# An antibody Fv on L-ectoine synthase, mutation by mutation

## What is the starting design, and how does it sit?

The target is a bacterial L-ectoine synthase, the enzyme that closes the ring of ectoine, a small molecule that helps bacteria withstand salt stress. The binder is an antibody Fv, a VH paired with a VL. Every structure and every binding outcome described here is computed; none is measured. Numbering runs sequentially along each chain as shown.

Target sequence: MIVREVSEVEGTRSDASGDGWRSRRLLTRADGMGFTITDTTLRPGMEADLWYRNHLEACYCLEGEMQVEDLETGQVHRVGPGTLYALDRHDRHRVRVLAPTRLICVFAPALGGDETHDEHGGYPRAGP

Starting design: VH: EVQLQQSGAELVRPGALVKLSCKASGFDLSNYPLHWVKQRPEQGLELIGWIVPGFDFKIYDPKFQDKASITADTSSNTAYLQLSSLTSEDTAVYYCARLLTLKGSYWGQGTTLTVSS VL: DIKMTQSPSSMSASLGESVTITCKASRDISDSLSWYQQKPWKSPKTLIYYADNLADGVPSRFSGSGSGQDYSLTISSLESDDTATYYCLQLYRFPYTFGSGTKLELK

The target offers a face of neighboring strands and a loop. VH covers the stretch from L71 to R78: N31, Y32 and P33 in CDR-H1 lie along T73 to V76, V52 and F55 in CDR-H2 rest on V76, and L102 in CDR-H3 sits against L71, E72 and R92. VH R98 hydrogen-bonds to the backbone of T73. VL takes the charged side: R93 in CDR-L3 forms a salt bridge with target E47, while Y50 and Y96 hydrogen-bond to target R92 and R94.

## VH P33Q

Give a verdict on VH P33Q: tighter, looser, or same binding?

Prediction: Tighter. P33 only rests on target V76. Q33 keeps that contact and adds a hydrogen bond to E69, plus a backbone-to-backbone one with G74. The likely reason is that glutamine brings a polar side chain to a polar neighbor, which proline cannot do. Nearby, L100, T101 and L102 in CDR-H3 also gain contacts with T73 and L71. P33Q becomes the current lead.

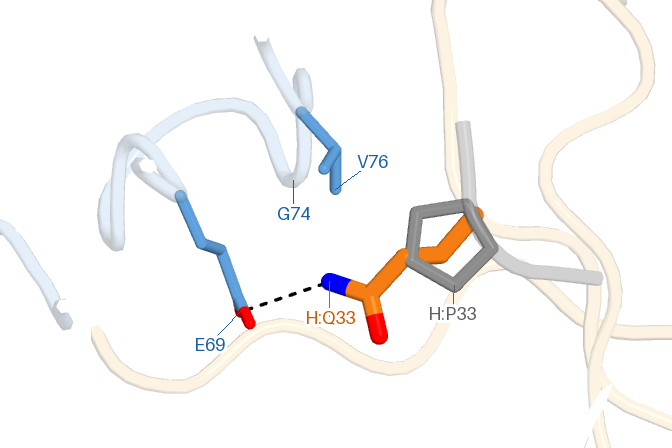
Close-up of VH P33Q with target residues E69, G74 and V76; the old side chain is gray, the new one orange and the target blue. Only one of the repeated predictions is pictured each time, with dashes for its possible hydrogen bonds; a bond that most other predictions lack is treated as absent in the text.

## VH Y32K + VL S32W + VL R93N

Is the VH Y32K + VL S32W + VL R93N variant a weaker or stronger partner for the target?

Prediction: Weaker, it appears, and by a wide margin. In the current lead, VH Y32 lies on T73, G74 and Q75, VL S32 is only marginally in contact, and VL R93 pairs with the acidic E47 and D49. The model finds no trustworthy pose for this candidate, so its new contacts can't be read. Asparagine has no charge to offer those acids, which may contribute, but the three mutations can't be separated here. The lead stays.

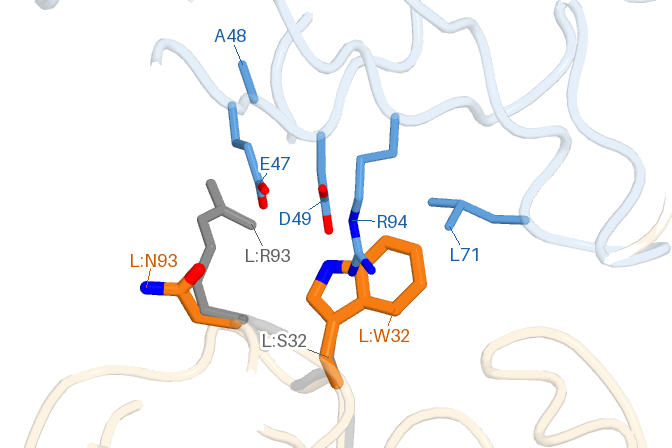
Close-up of VL R93N and S32W, with the variant laid onto the earlier design's pose, near target E47, A48, D49, L71 and R94.

## VL R93S

Should VL R93S be avoided?

Prediction: Yes, binding drops. This mutation stands alone, so the loss belongs to it. R93 holds E47 through a salt bridge and a hydrogen bond to its backbone, and also pairs with D49. S93 keeps no steady contact with the target. Serine is short and uncharged, so it probably cannot replace arginine beside two acids, even though arginine also sits near the like-charged R94. The backbone bond between VH Q33 and G74 disappears too. The lead stays.

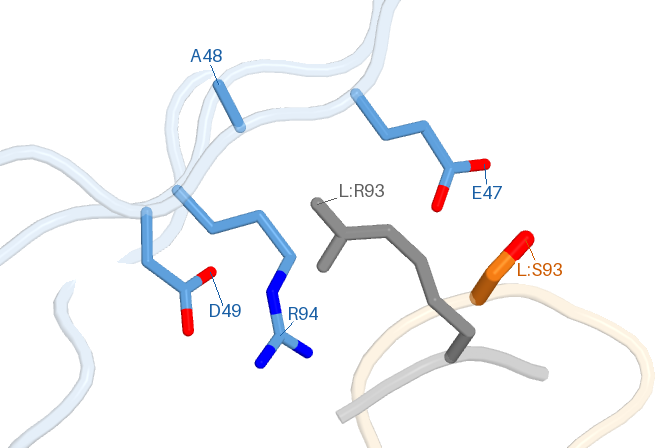
Close-up of VL R93S with target residues E47, A48, D49 and R94.

## VH R98G + VH L102A + VL Y92N

Give a verdict on VH R98G + VH L102A + VL Y92N: tighter, looser, or same binding?

Prediction: Looser, by a large step. In the lead, VH R98 hydrogen-bonds to the backbone of T73, VH L102 covers L71, E72 and R92, and VL Y92 uses its own backbone to bond with R94. No reliable pose emerges for the variant. Glycine has no side chain and alanine only a small one, so CDR-H3 probably loses much of its grip, though no single mutation can be blamed. The lead stays.

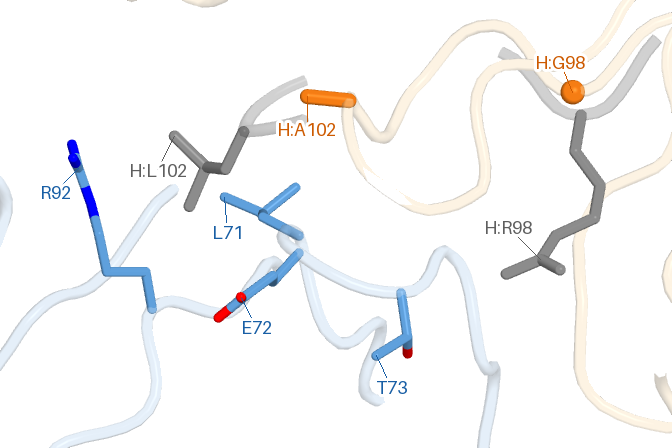
Close-up of VH L102A and R98G, with the variant laid onto the earlier design's pose, near target L71, E72, T73 and R92.

## VH N31D + VH F57L + VH K103Q

Is the VH N31D + F57L + K103Q variant a weaker or stronger partner for the target?

Prediction: Weaker, it appears, and markedly so. The mutated positions don't show why. D31 keeps its contact with Q75 and its backbone bond with V76, L57 still touches Q67 as F57 does, and Q103 even gains a hydrogen bond to the backbone of E72. The visible losses are at neighbors: Q33 drops its backbone bond with G74, and L100 and T101 lose T73 and L71. These contacts only partly account for so large a fall. The lead stays.

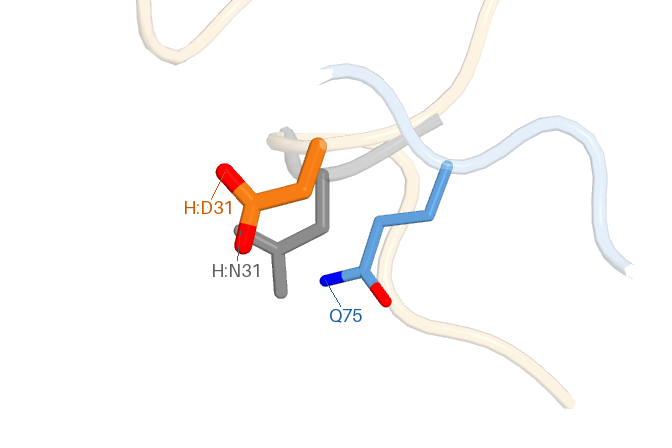
Close-up of VH N31D with target residue Q75.

## VH N31D + VH L100D + VL R93K

Should VH N31D + VH L100D + VL R93K be avoided?

Prediction: Yes, binding drops steeply. In the lead, N31 meets Q75 and V76, L100 rests on T73, and VL R93 holds E47 and D49. The variant has no dependable pose to inspect. L100D puts a charge where a greasy side chain had been, a plausible part of the trouble. Lysine at VL 93 keeps the positive charge, yet does not rescue the set. The lead stays.

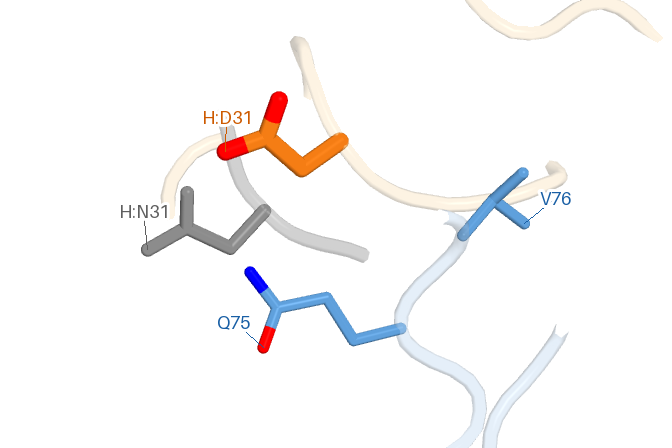
Close-up of VH N31D with target residues Q75 and V76.

## VH Y32N + VH R98E + VL Y92W

Give a verdict on VH Y32N + VH R98E + VL Y92W: tighter, looser, or same binding?

Prediction: Looser, again by a large step. The lead uses Y32 against T73, G74 and Q75, R98 on the backbone of T73, and the backbone of VL Y92 on R94. The variant's pose is too uncertain to show what replaces them. R98E reverses a charge close to the acidic E72, which may well hurt, but its share can't be isolated. The lead stays.

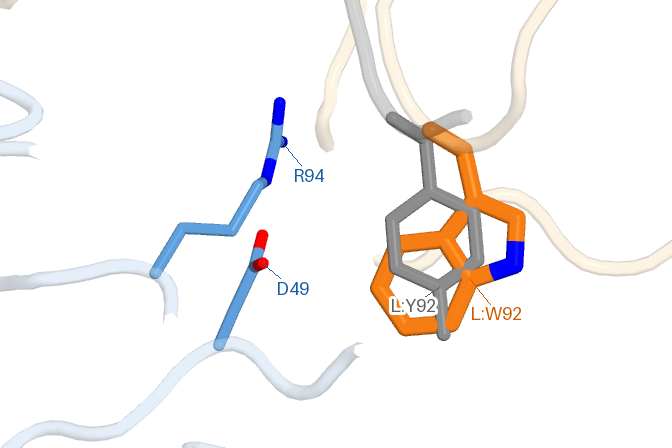
Close-up of VL Y92W, with the variant laid onto the earlier design's pose, near target D49 and R94.

## VH Y32N + VH T101I + VL R93M

Is the VH Y32N + VH T101I + VL R93M variant a weaker or stronger partner for the target?

Prediction: Weaker, it appears. N32 only grazes T73, G74 and Q75, where Y32 lies firmly, and I101 has a looser hold on L71 than T101. M93 merely brushes E47, and being uncharged, it probably cannot stand in for arginine's salt bridges. VL Y96 gains a hydrogen bond to R96, but contacts from VH N31, Q33 and L100 are lost. The lead stays.

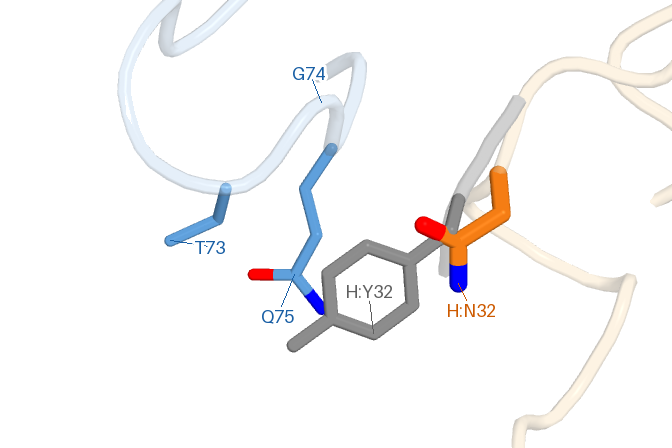
Close-up of VH Y32N with target residues T73, G74 and Q75.

## VH V52P + VH F57I + VL Y96M

Should VH V52P + VH F57I + VL Y96M be avoided?

Prediction: Yes, binding falls far. In the lead, V52 rests on V76, F57 on Q67, and VL Y96 hydrogen-bonds to R94. The model offers no believable pose for the variant. Methionine lacks tyrosine's hydroxyl, so the bond to R94 is probably hard to replace, but the other two mutations may matter as much. The lead stays.

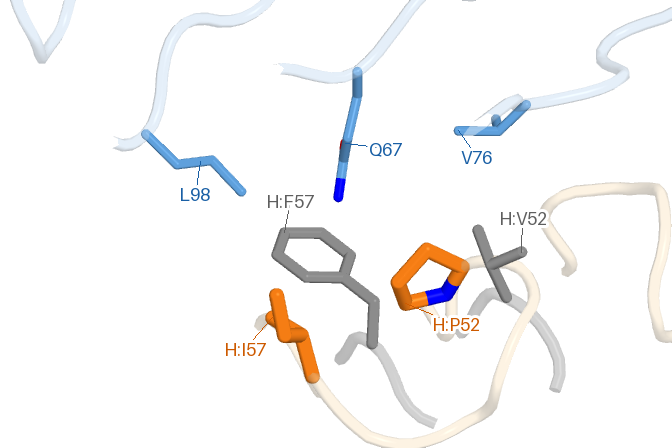
Close-up of VH F57I and V52P, with the variant laid onto the earlier design's pose, near target Q67, V76 and L98.

## VH F55L + VH T101V + VH K103N

Give a verdict on VH F55L + T101V + K103N: tighter, looser, or same binding?

Prediction: Tighter. L55 keeps F55's contacts with V76 and R78, and its backbone now hydrogen-bonds to R78. V101 stays on L71, where a greasier side chain plausibly suits a leucine. N103, like K103, only skims E72. N31 loses its contact with Q75, a small cost. The three mutations share the credit, and together they form the current lead.

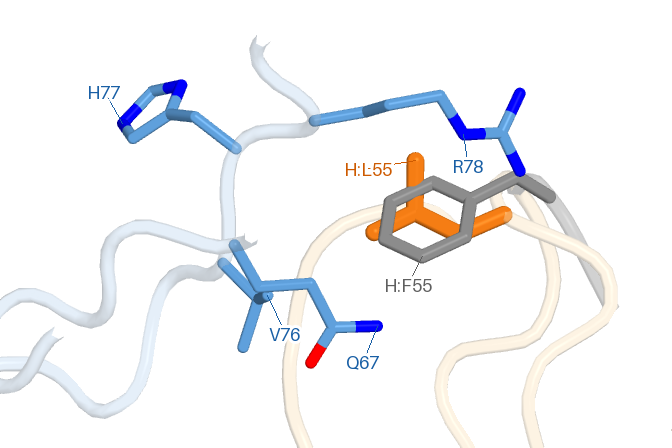
Close-up of VH F55L with target residues Q67, V76, H77 and R78.

## VH Y32F + VH L100I + VL F94D

Is the VH Y32F + VH L100I + VL F94D variant a weaker or stronger partner for the target?

Prediction: Stronger, it appears. F32 covers T73, G74 and Q75 just as Y32 does, and I100 reaches E72 as well as T73. VL F94 has no steady contact, whereas D94 forms a salt bridge with R96. That new pairing of opposite charges is a likely contributor, despite the like-charged E47 nearby. VH F57 also gains L98. The gain belongs to the set, which becomes the current lead.

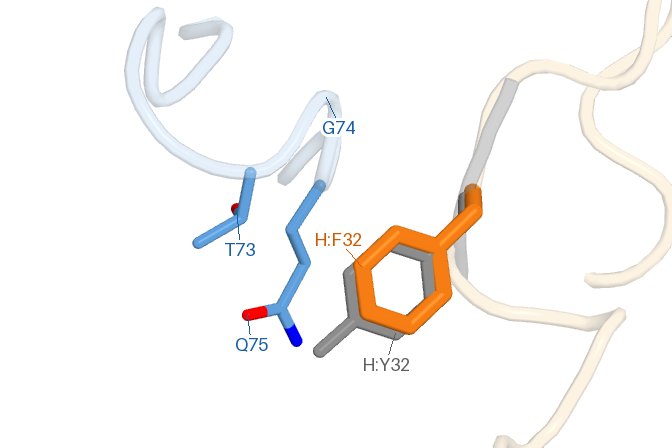
Close-up of VH Y32F with target residues T73, G74 and Q75.

## VH V101G + VH L102N + VL D94Y

Should VH V101G + VH L102N + VL D94Y be avoided?

Prediction: Yes, binding drops heavily. G101 barely meets L71, N102 keeps E72 but gives up its contacts with L71 and R92, and Y94 loses the salt bridge with R96. Trading greasy side chains for a bare glycine and a polar asparagine probably weakens the hold on L71. New contacts from VL S32 to D49 and VL Y50 to L71 do not make up for it. The lead stays.

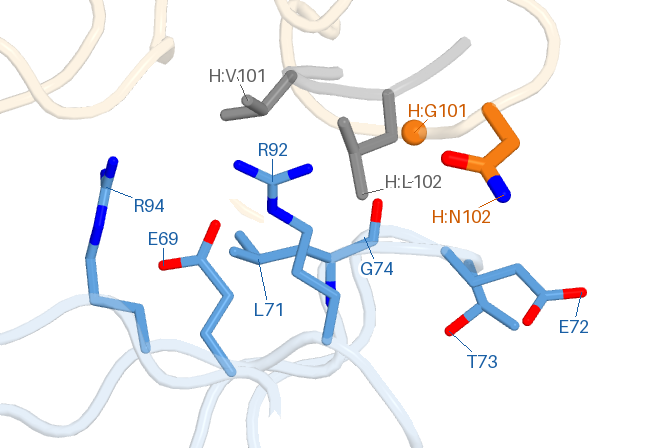
Close-up of VH L102N and V101G with target residues E69, L71, E72, T73, G74, R92 and R94.

## VH F57S + VH R98H + VH L102H

Give a verdict on VH F57S + R98H + L102H: tighter, looser, or same binding?

Prediction: Looser. H102 keeps all of L102's contacts and adds a hydrogen bond to R92, and H98 still bonds to the backbone of T73. S57, however, swaps F57's contacts with Q67, R96 and L98 for a single hydrogen bond to Q67. Losing that large aromatic surface is the likeliest cause, though unproven. Q33 also loses its backbone bond with G74. The lead stays.

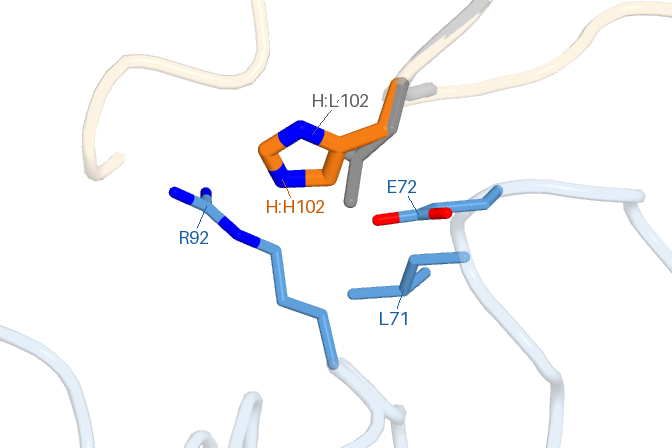
Close-up of VH L102H with target residues L71, E72 and R92.

## VH F32Y + VH F57L + VH R98N

Is the VH F32Y + F57L + R98N variant a weaker or stronger partner for the target?

Prediction: Weaker, it appears, by a large margin. In the lead, F32 covers T73 to Q75, F57 touches Q67, R96 and L98, and R98 bonds to the backbone of T73. No reliable pose is available for the variant. Tyrosine served at position 32 in earlier leads, so suspicion falls more on F57L and R98N, without separating them. The lead stays.

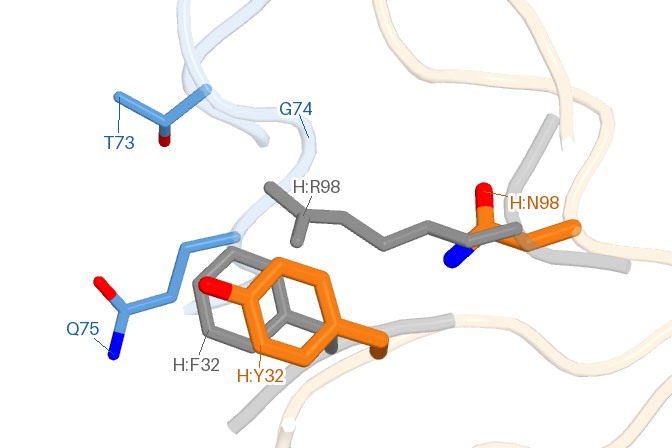
Close-up of VH F32Y and R98N with target residues T73, G74 and Q75.

## Which design comes out best?

The best is the lead set by VH Y32F + VH L100I + VL F94D, which also carries VH P33Q, F55L, T101V and K103N. It is predicted to bind far better than the starting design.

Final design: VH: EVQLQQSGAELVRPGALVKLSCKASGFDLSNFQLHWVKQRPEQGLELIGWIVPGLDFKIYDPKFQDKASITADTSSNTAYLQLSSLTSEDTAVYYCARLIVLNGSYWGQGTTLTVSS VL: DIKMTQSPSSMSASLGESVTITCKASRDISDSLSWYQQKPWKSPKTLIYYADNLADGVPSRFSGSGSGQDYSLTISSLESDDTATYYCLQLYRDPYTFGSGTKLELK

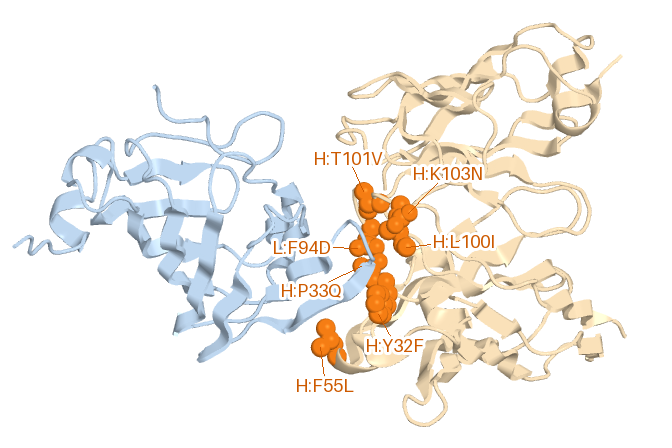
The whole final complex, target pale blue and binder pale orange, with side chains that differ from the start as orange spheres.

## What does this target want from a binder?

The predictions favor arginine at VL 93, facing the acidic E47 and D49. Serine alone weakens binding there, and asparagine, lysine and methionine all appear in losing sets. They also favor glutamine at VH 33, the one gain tied to a single mutation, where it reaches E69.

Elsewhere the evidence comes from combinations and is softer. VH 32 seems to want an aromatic ring over T73 to Q75; lysine and asparagine appear only in losing sets, and the choice between phenylalanine and tyrosine stays open. Greasy side chains look suitable at VH 55, 100, 101 and 102, with leucine, isoleucine, valine and leucine in the best design, though isoleucine at 101 sits in a losing set. Phenylalanine at VH 57 and arginine at VH 98 are best left alone, since every set that changes them loses. Aspartate at VL 94 suits the arginine-rich strand through R96.

What to avoid, on these predictions, is removing the positive charge at VL 93, and, more tentatively, placing acids at VH 31, 98 or 100 or trimming CDR-H3 to small or polar residues where it meets L71.